Engineer: The target is a helix-turn-helix protein from Pseudacidovorax: MAQGKRISTDIGDDALHTIQTLGAAAKAARLAAGEGQAAAAARLGVHVQTIGRIESGEPGVSVGHMVGLLALYGIGVQPQPPQDR

The starting binder is a nanobody: QVQLVETGGGLVQPGGSLRLSCTASGFTFSSYTMNWVRQAPGKGLEWLSGISGNGILISYADSVKGRFTISRDNAKNTLYLQMNSLQPDDTAVYFCAREDLPDTFGRGENLAYWGQGTQVTVSS

This is the structural model for those sequences.
């Protein structure tokens, strides 16, 4: 992966929408809990900018950090069974 | 017109199970987070569980985690709540409810449309 200022963002529209939806859910849950990004970062063990990237749905964020942030606020992620789309 | 109709309530013995259904019409079901909420006799509303439109995000109140399972079937426009290990304090009217806006996921903060409810009674 190139280390310029970009992580690859060409993951397809459906995948990008999913990541953005997860980030938006995490942000909404953090705000409902009355918690600032710095506090969430401390609880997750990351820099505050990582919370911002997760919440905006940047496609290069760690999946572990995304799921972890959601879990701080009681939100689970579950796979769907394969289905005809 | 948004309609939500709960079914599957009834009388069950302690330790028993019930499966509630909520049939939805009048909106694009798969775009909305759906929730279950209950109201015990003489008490306020208690949010229980939510599931995102595509079913990927789920949440439960601590009081029901491990005993209740939320699910949905978007082809049938139906929301489900599987309730196991029921106890007398689970006695309540159970409502399904839809979030106000599409493509959002809360924990019961913005519930705009409600069904009529179905009675669940857990008694010997």
């Amino acid at each position: 992966m190139a280390q310029g200022k970009r992580i690859s963002t060409d993951i397809g529209d459906d995948a990008l929408h999913t990541i953005q939806t997860l980030g938006a859910a995490a942000k909404a849950a953090r705000l409902a809990a009355g918690e600032g990004q710095a506090a969430a970062a401390a609880r997750l063990g990351v820099h505050v900018q990582t919370i911002g990237r997760i919440e905006s749905g940047e496609p290069g964020v760690s999946v572990g950090h995304m799921v972890g942030l959601l879990a701080l606020y009681g939100i689970g992620v579950q796979p769907q069974p394969p289905q005809d789309r | 017109q948004v309609q939500l109709v709960e079914t599957g309530g009834g009388l069950v013995q302690p330790g028993g199970s019930l499966r509630l259904s909520c049939t939805a019409s009048g909106f694009t079901f798969s775009s909305y987070t759906m929730n279950w909420v209950r109201q015990a006799p003489g008490k306020g509303l208690e949010w229980l569980s939510g599931i995102s439109g595509n079913g990927i995000l789920i949440s439960y109140a601590d009081s029901v985690k491990g005993r209740f399972t939320i699910s949905r079937d978007n082809a049938k426009n139906t929301l489900y709540l599987q309730m196991n290990s029921l106890q007398p304090d689970d006695t309540a009217v159970y409502f399904c409810a839809r979030e106000d806006l599409p493509d959002t996921f809360g924990r019961g903060e913005n519930l705009a449309y409600w069904g009529q409810g179905t009675q669940v009674t857990v008694s010997s």

How does it sit?

Analyst: It has no reliable placement on the target. All structures and binding effects here are inferred by computation, not observed. Numbering runs sequentially along each chain, without an antibody scheme.

Engineer: Does R107->S, in the binder's CDR3, reduce affinity for the target?

Analyst: Yes, predicted affinity decreases. Neither version has a dependable pose, so contacts cannot explain why. The starting design remains the parent, meaning the best so far, on which the next replacement is made.

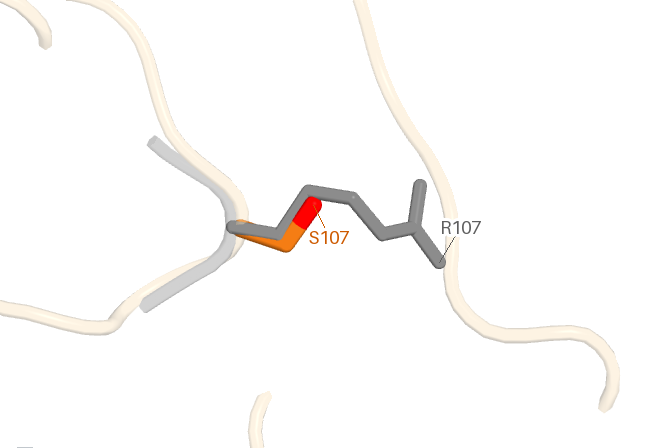
R107->S, with the old binder overlaid on the new pose, the old side chain gray, the new orange, and no target residue (otherwise blue) within range. These views use one predicted model apiece and draw its polar contacts as dashes; the description keeps to bonds found in a majority of the models.

Engineer: Categorise N54->K in CDR2: affinity-enhancing, affinity-reducing or affinity-neutral.

Analyst: Affinity-enhancing, as modelled. A defined pose emerges, with lysine grazing target loop residues Q80 and P81, perhaps because it reaches farther than asparagine. This becomes the parent.

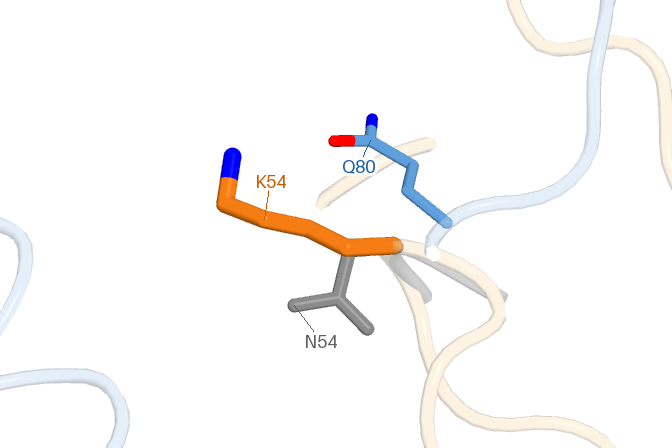
N54->K beside target Q80.

Engineer: Predict the outcome of K54->S on complex formation.

Analyst: It is predicted to be disfavoured. The pose becomes uncertain again, and serine may be too short to reach target Q80 and P81. K54 stays.

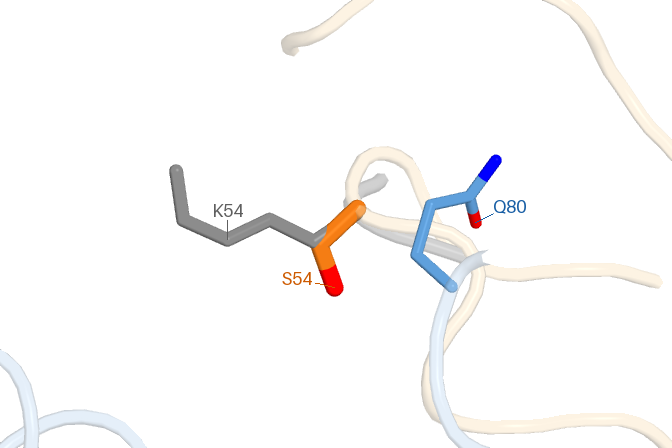
K54->S beside target Q80.

Engineer: Is the F105->L variant, in CDR3, going to bind worse?

Analyst: Yes, far worse in the prediction. F105 rests against target A25 and I75, spanning a helix and a loop. Leucine gives no settled pose, suggesting that this nonpolar patch needs the broader ring. F105 stays.

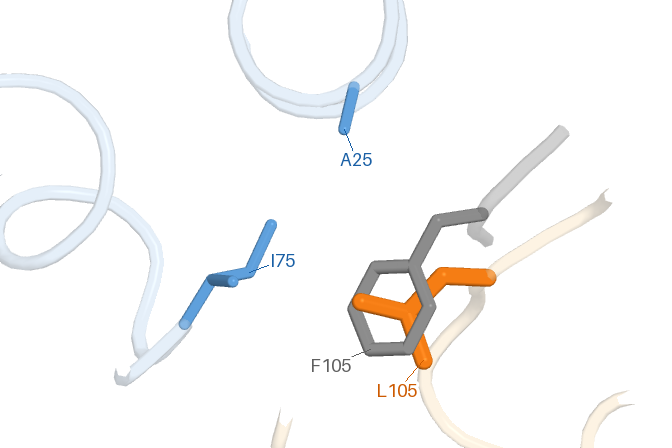
F105->L with target A25 and I75.

Engineer: Does N110->G in CDR3 bring about stronger binding than the parent's?

Analyst: No, computed binding weakens sharply, so N110 is kept. It has no consistent target contact to explain why the pose is lost. Glycine may make the loop too flexible.

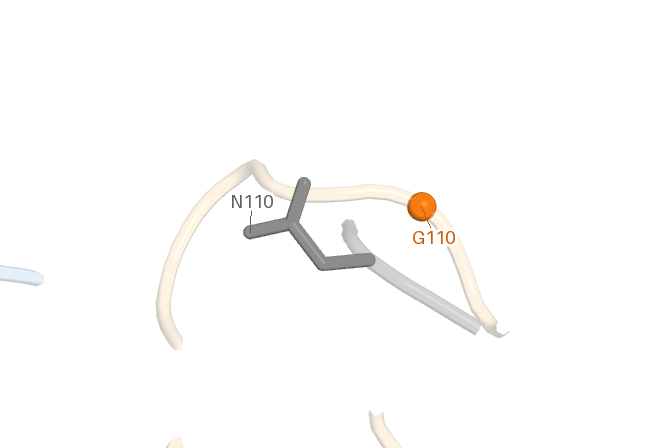
N110->G overlaid on the parent's pose, with no target residue close enough to draw.

Engineer: Could you check whether K54->D gives the target a stronger partner than the parent?

Analyst: A much weaker one is predicted, and K54 stays. Its light touch on target Q80 and P81 gives way to an unresolved pose. Aspartate shortens the side chain and reverses its charge, and both may matter.

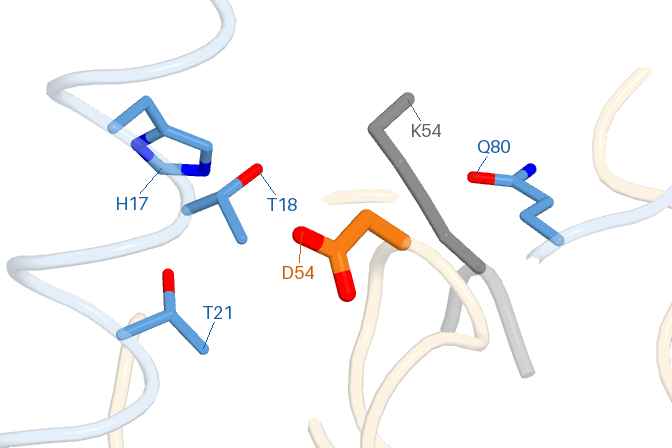
K54->D with target H17, T18, T21 and Q80.

Engineer: Does L57->F in CDR2 reduce affinity?

Analyst: Yes, modelled affinity falls steeply. L57 nestles against target L22 and I75. Phenylalanine is also hydrophobic but yields no reliable placement, possibly because its ring is too bulky. L57 remains.

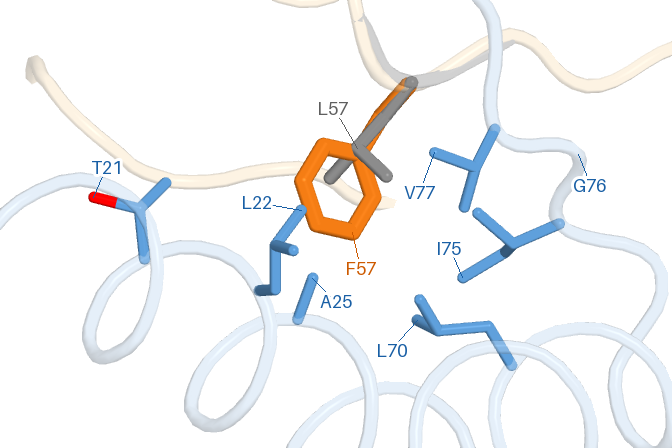
L57->F overlaid on the parent's pose, with target residues including L22 and I75.

Engineer: Is I58->N in CDR2 affinity-enhancing, affinity-reducing or affinity-neutral?

Analyst: Strongly affinity-reducing, by prediction. I58 forms a backbone-to-backbone hydrogen bond with target G76 and lies against G76 and Q78. Asparagine has the same backbone, yet the pose becomes uncertain, so the side chain probably supports that pairing. I58 stays.

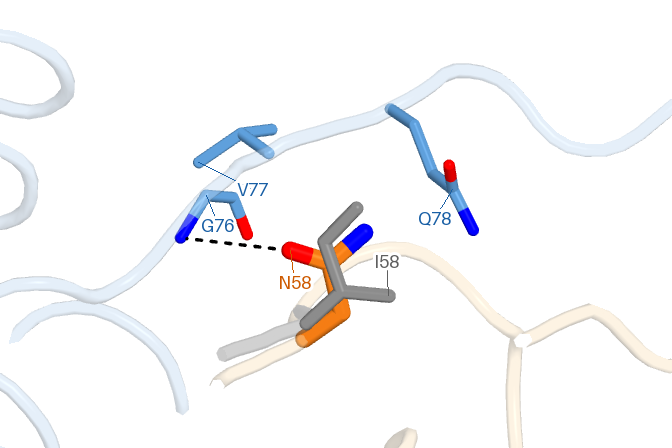
I58->N with target G76, V77 and Q78.

Engineer: Predict how L57->T affects complex formation.

Analyst: It is predicted to be heavily disfavoured, with no clear pose. Smaller and more polar, threonine probably cannot cover target L22 and I75 as leucine does. The parent stands.

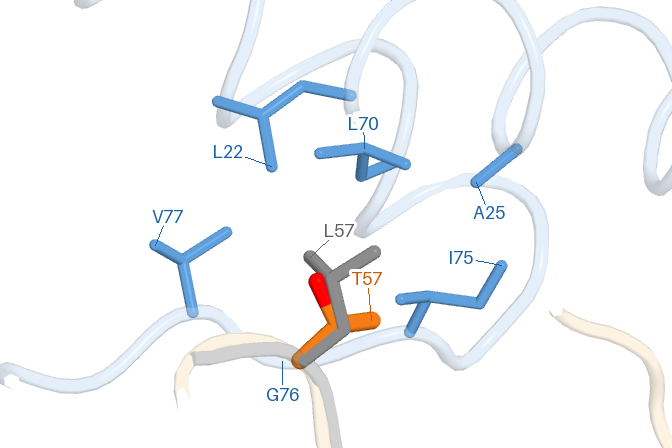
L57->T overlaid on the parent's pose, with target residues including L22 and I75.

Engineer: Is the L101->K variant, in CDR3, going to bind worse?

Analyst: No, it is expected to bind better, and K101 joins K54 in the parent. Neither leucine nor lysine touches the target consistently, so contacts leave the gain unexplained. Lysine may suit a position exposed to water.

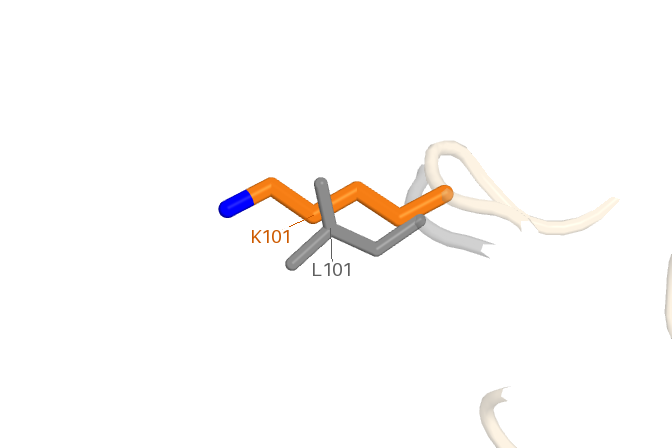
L101->K, with no target residue close enough to draw.

Engineer: Does E109->R in CDR3 bring about stronger binding than the parent's?

Analyst: Yes, much stronger binding is predicted. Glutamate only brushes target helix residue A32, whereas arginine settles against it. Elsewhere, binder S59 gains a hydrogen bond to the target's G74 backbone, binder D103 gains one to target H17, and binder R107 now leans on target I75. The longer, oppositely charged side chain may help seat the whole interface. R109 is carried forward.

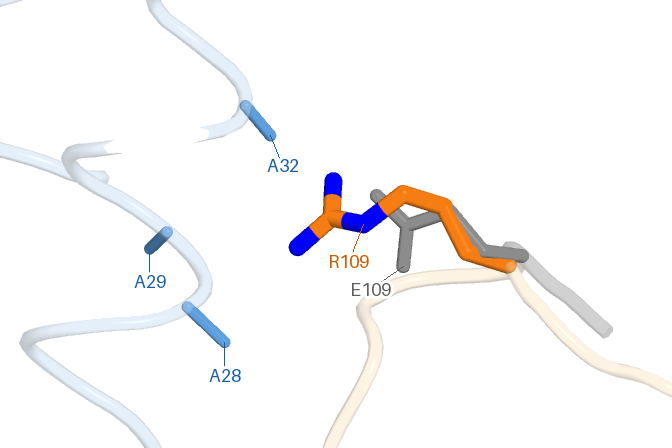
E109->R with target A28, A29 and A32.

Engineer: Could you check whether I58->S makes a stronger partner than this parent?

Analyst: A far weaker one, as computed, with no dependable pose. Small, polar serine probably cannot replace isoleucine's packing along target G76 and Q78. I58 is kept.

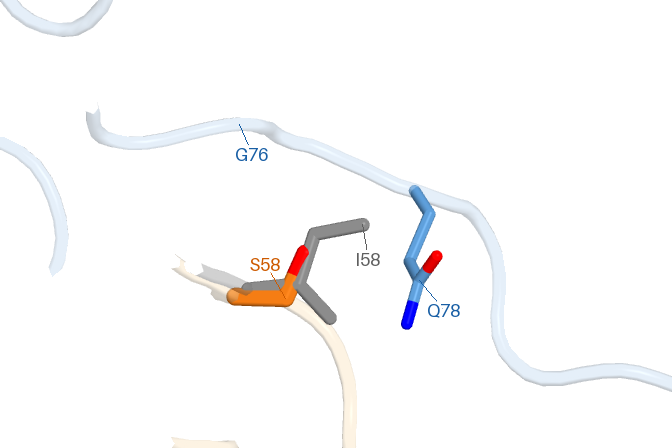
I58->S with target G76 and Q78.

Engineer: Does L57->Y reduce affinity?

Analyst: Yes, predicted affinity drops greatly, and the pose is no longer defined. Like phenylalanine, tyrosine may crowd the space beside target L22 and I75. L57 stays.

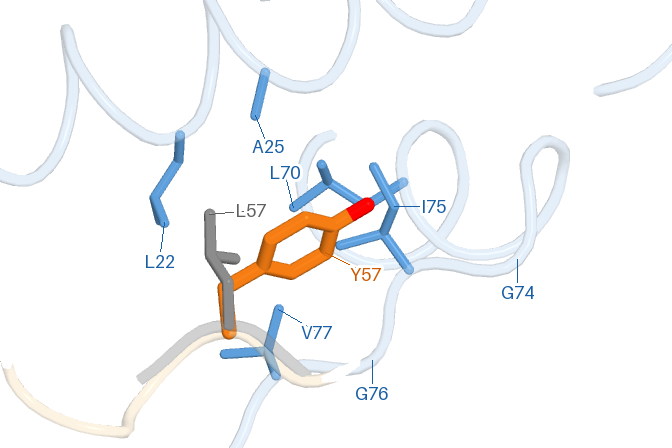
L57->Y overlaid on the parent's pose, with target residues including L22, L70 and I75.

Engineer: Categorise L57->I: does it enhance affinity, reduce it or leave it alone?

Analyst: It greatly reduces modelled affinity, so leucine remains. Isoleucine matches its size and hydrophobicity but branches nearer the backbone, and gives no settled pose. With the earlier rounds, this suggests that target L22 and I75 select for leucine's shape.

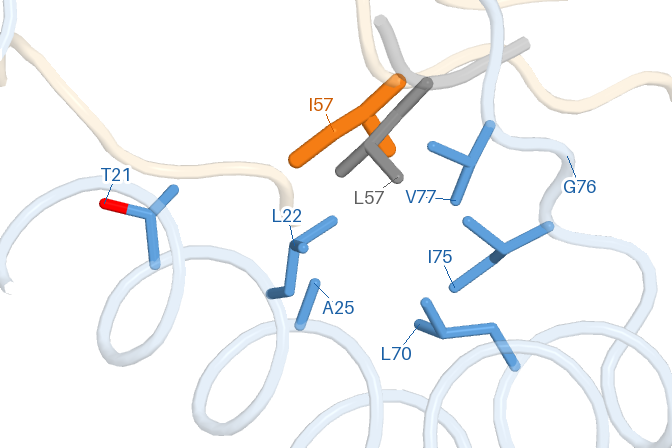
L57->I with target residues including L22, A25 and I75.

Engineer: Predict the outcome of R107->G on complex formation.

Analyst: It is predicted to be strongly disfavoured, with placement uncertain. Glycine removes the side chain resting on target I75 and may also loosen CDR3. R107 stays.

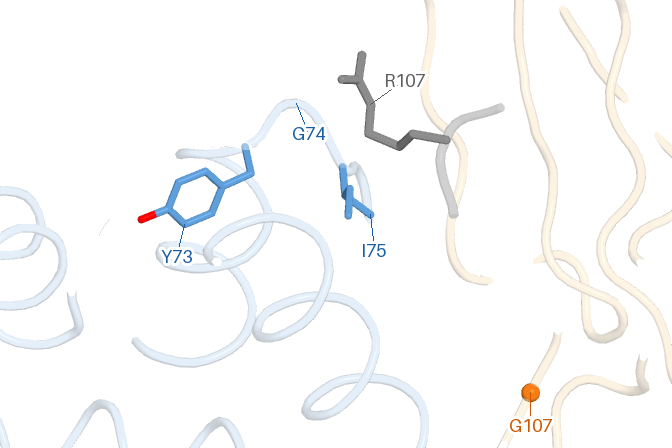
R107->G overlaid on the parent's pose, with target Y73, G74 and I75.

Engineer: Is the S59->Y variant, in CDR2, going to bind worse?

Analyst: Yes, far worse by prediction, without a reliable pose. Serine hydrogen-bonds to the target's G74 backbone. Tyrosine carries its hydroxyl beyond a large ring, probably too far out for that bond. S59 is retained.

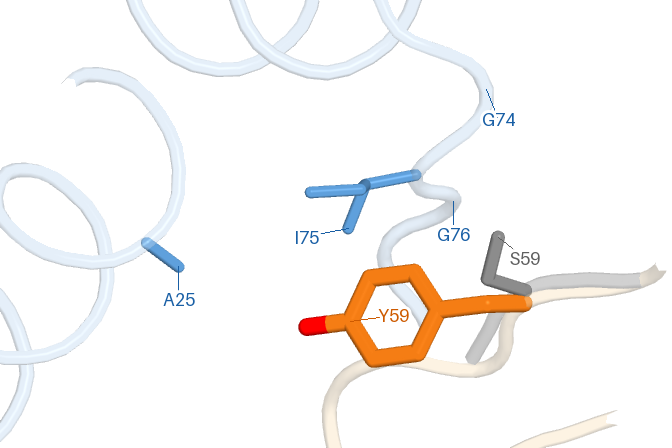
S59->Y overlaid on the parent's pose, with target A25, G74, I75 and G76.

Engineer: Does F105->I bring about stronger binding than the parent's?

Analyst: No, computed binding weakens greatly. The parent's ring presses on target I75, while isoleucine only skims A25 and I75. Binder K54 also loses its packing on target Q80, and binder S59 and D103 lose their hydrogen bonds to target G74 and H17. The ring seems to steady the wider interface, and it stays.

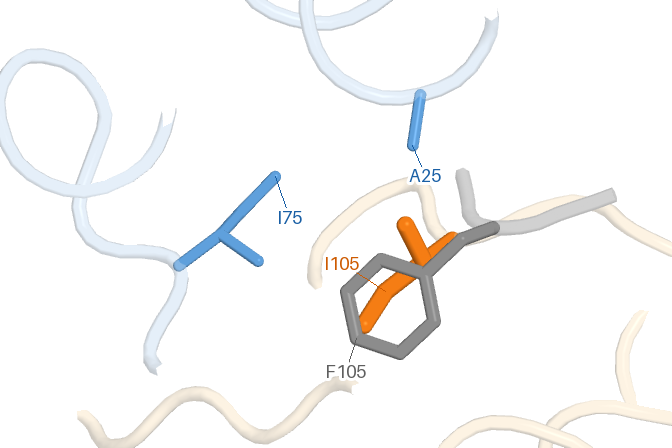
F105->I with target A25 and I75.

Engineer: Could you check whether K54->T gives the target a stronger partner?

Analyst: A weaker one is predicted. In this parent, lysine lies against target Q80. Threonine scarcely reaches it, and binder I56 loses its packing there too. Length again seems useful, and K54 stays.

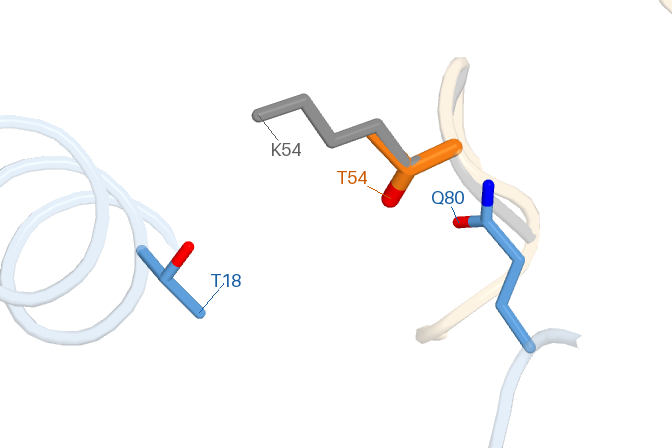
K54->T with target T18 and Q80.

Engineer: Does I58->T reduce affinity?

Analyst: Yes, predicted affinity falls sharply, leaving no clear pose. Threonine keeps isoleucine's branching but is smaller and polar. As with asparagine and serine, the likely cost is nonpolar surface against target G76 and Q78. The parent stands.

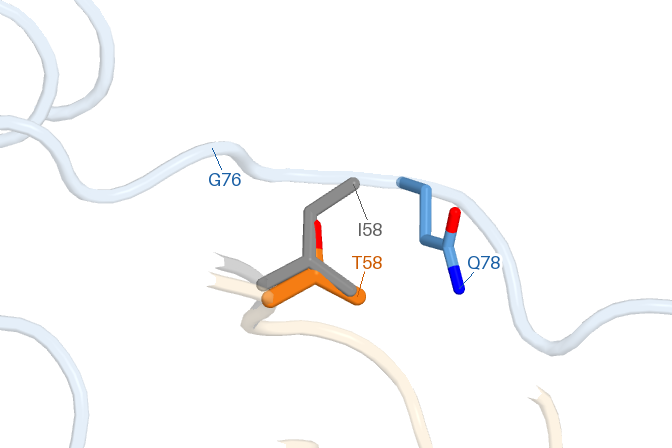
I58->T with target G76 and Q78.

Engineer: Which design is best overall?

Analyst: The one carrying N54->K/L101->K/E109->R: QVQLVETGGGLVQPGGSLRLSCTASGFTFSSYTMNWVRQAPGKGLEWLSGISGKGILISYADSVKGRFTISRDNAKNTLYLQMNSLQPDDTAVYFCAREDKPDTFGRGRNLAYWGQGTQVTVSS

It is predicted to bind far better than the start, with moderate confidence in its interface.

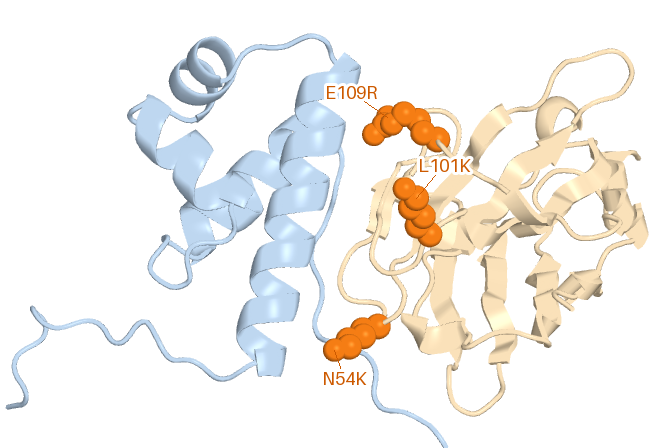
The final complex, with the target pale blue, the binder pale orange and side chains that differ from the start as orange spheres.

Engineer: What does this target want from a binder?

Analyst: The predictions favour CDR2 running along the target loop from G74 to Q80. The backbones of binder G55 and I56 hydrogen-bond to target Q78, and that of binder I58 to target G76. Around these bonds, the preferred binder side chains are a long lysine at 54, leucine specifically at 57, nonpolar isoleucine at 58 and small, hydrogen-bonding serine at 59.

In CDR3, they favour aromatic F105 and long R107 against target I75, R109 against target A32, and D103 hydrogen-bonded to target H17. Binder K101 and N110 are preferred despite lacking steady contacts. In the framework, A75 touches target D84, and binder D73 puts a like charge near that same residue, though no round tests either.

The predictions argue against short or acidic residues at 54, rings or early branching at 57, polar residues at 58, bulk at 59, losing the ring at 105, small residues at 107, glutamate at 109 and glycine at 110.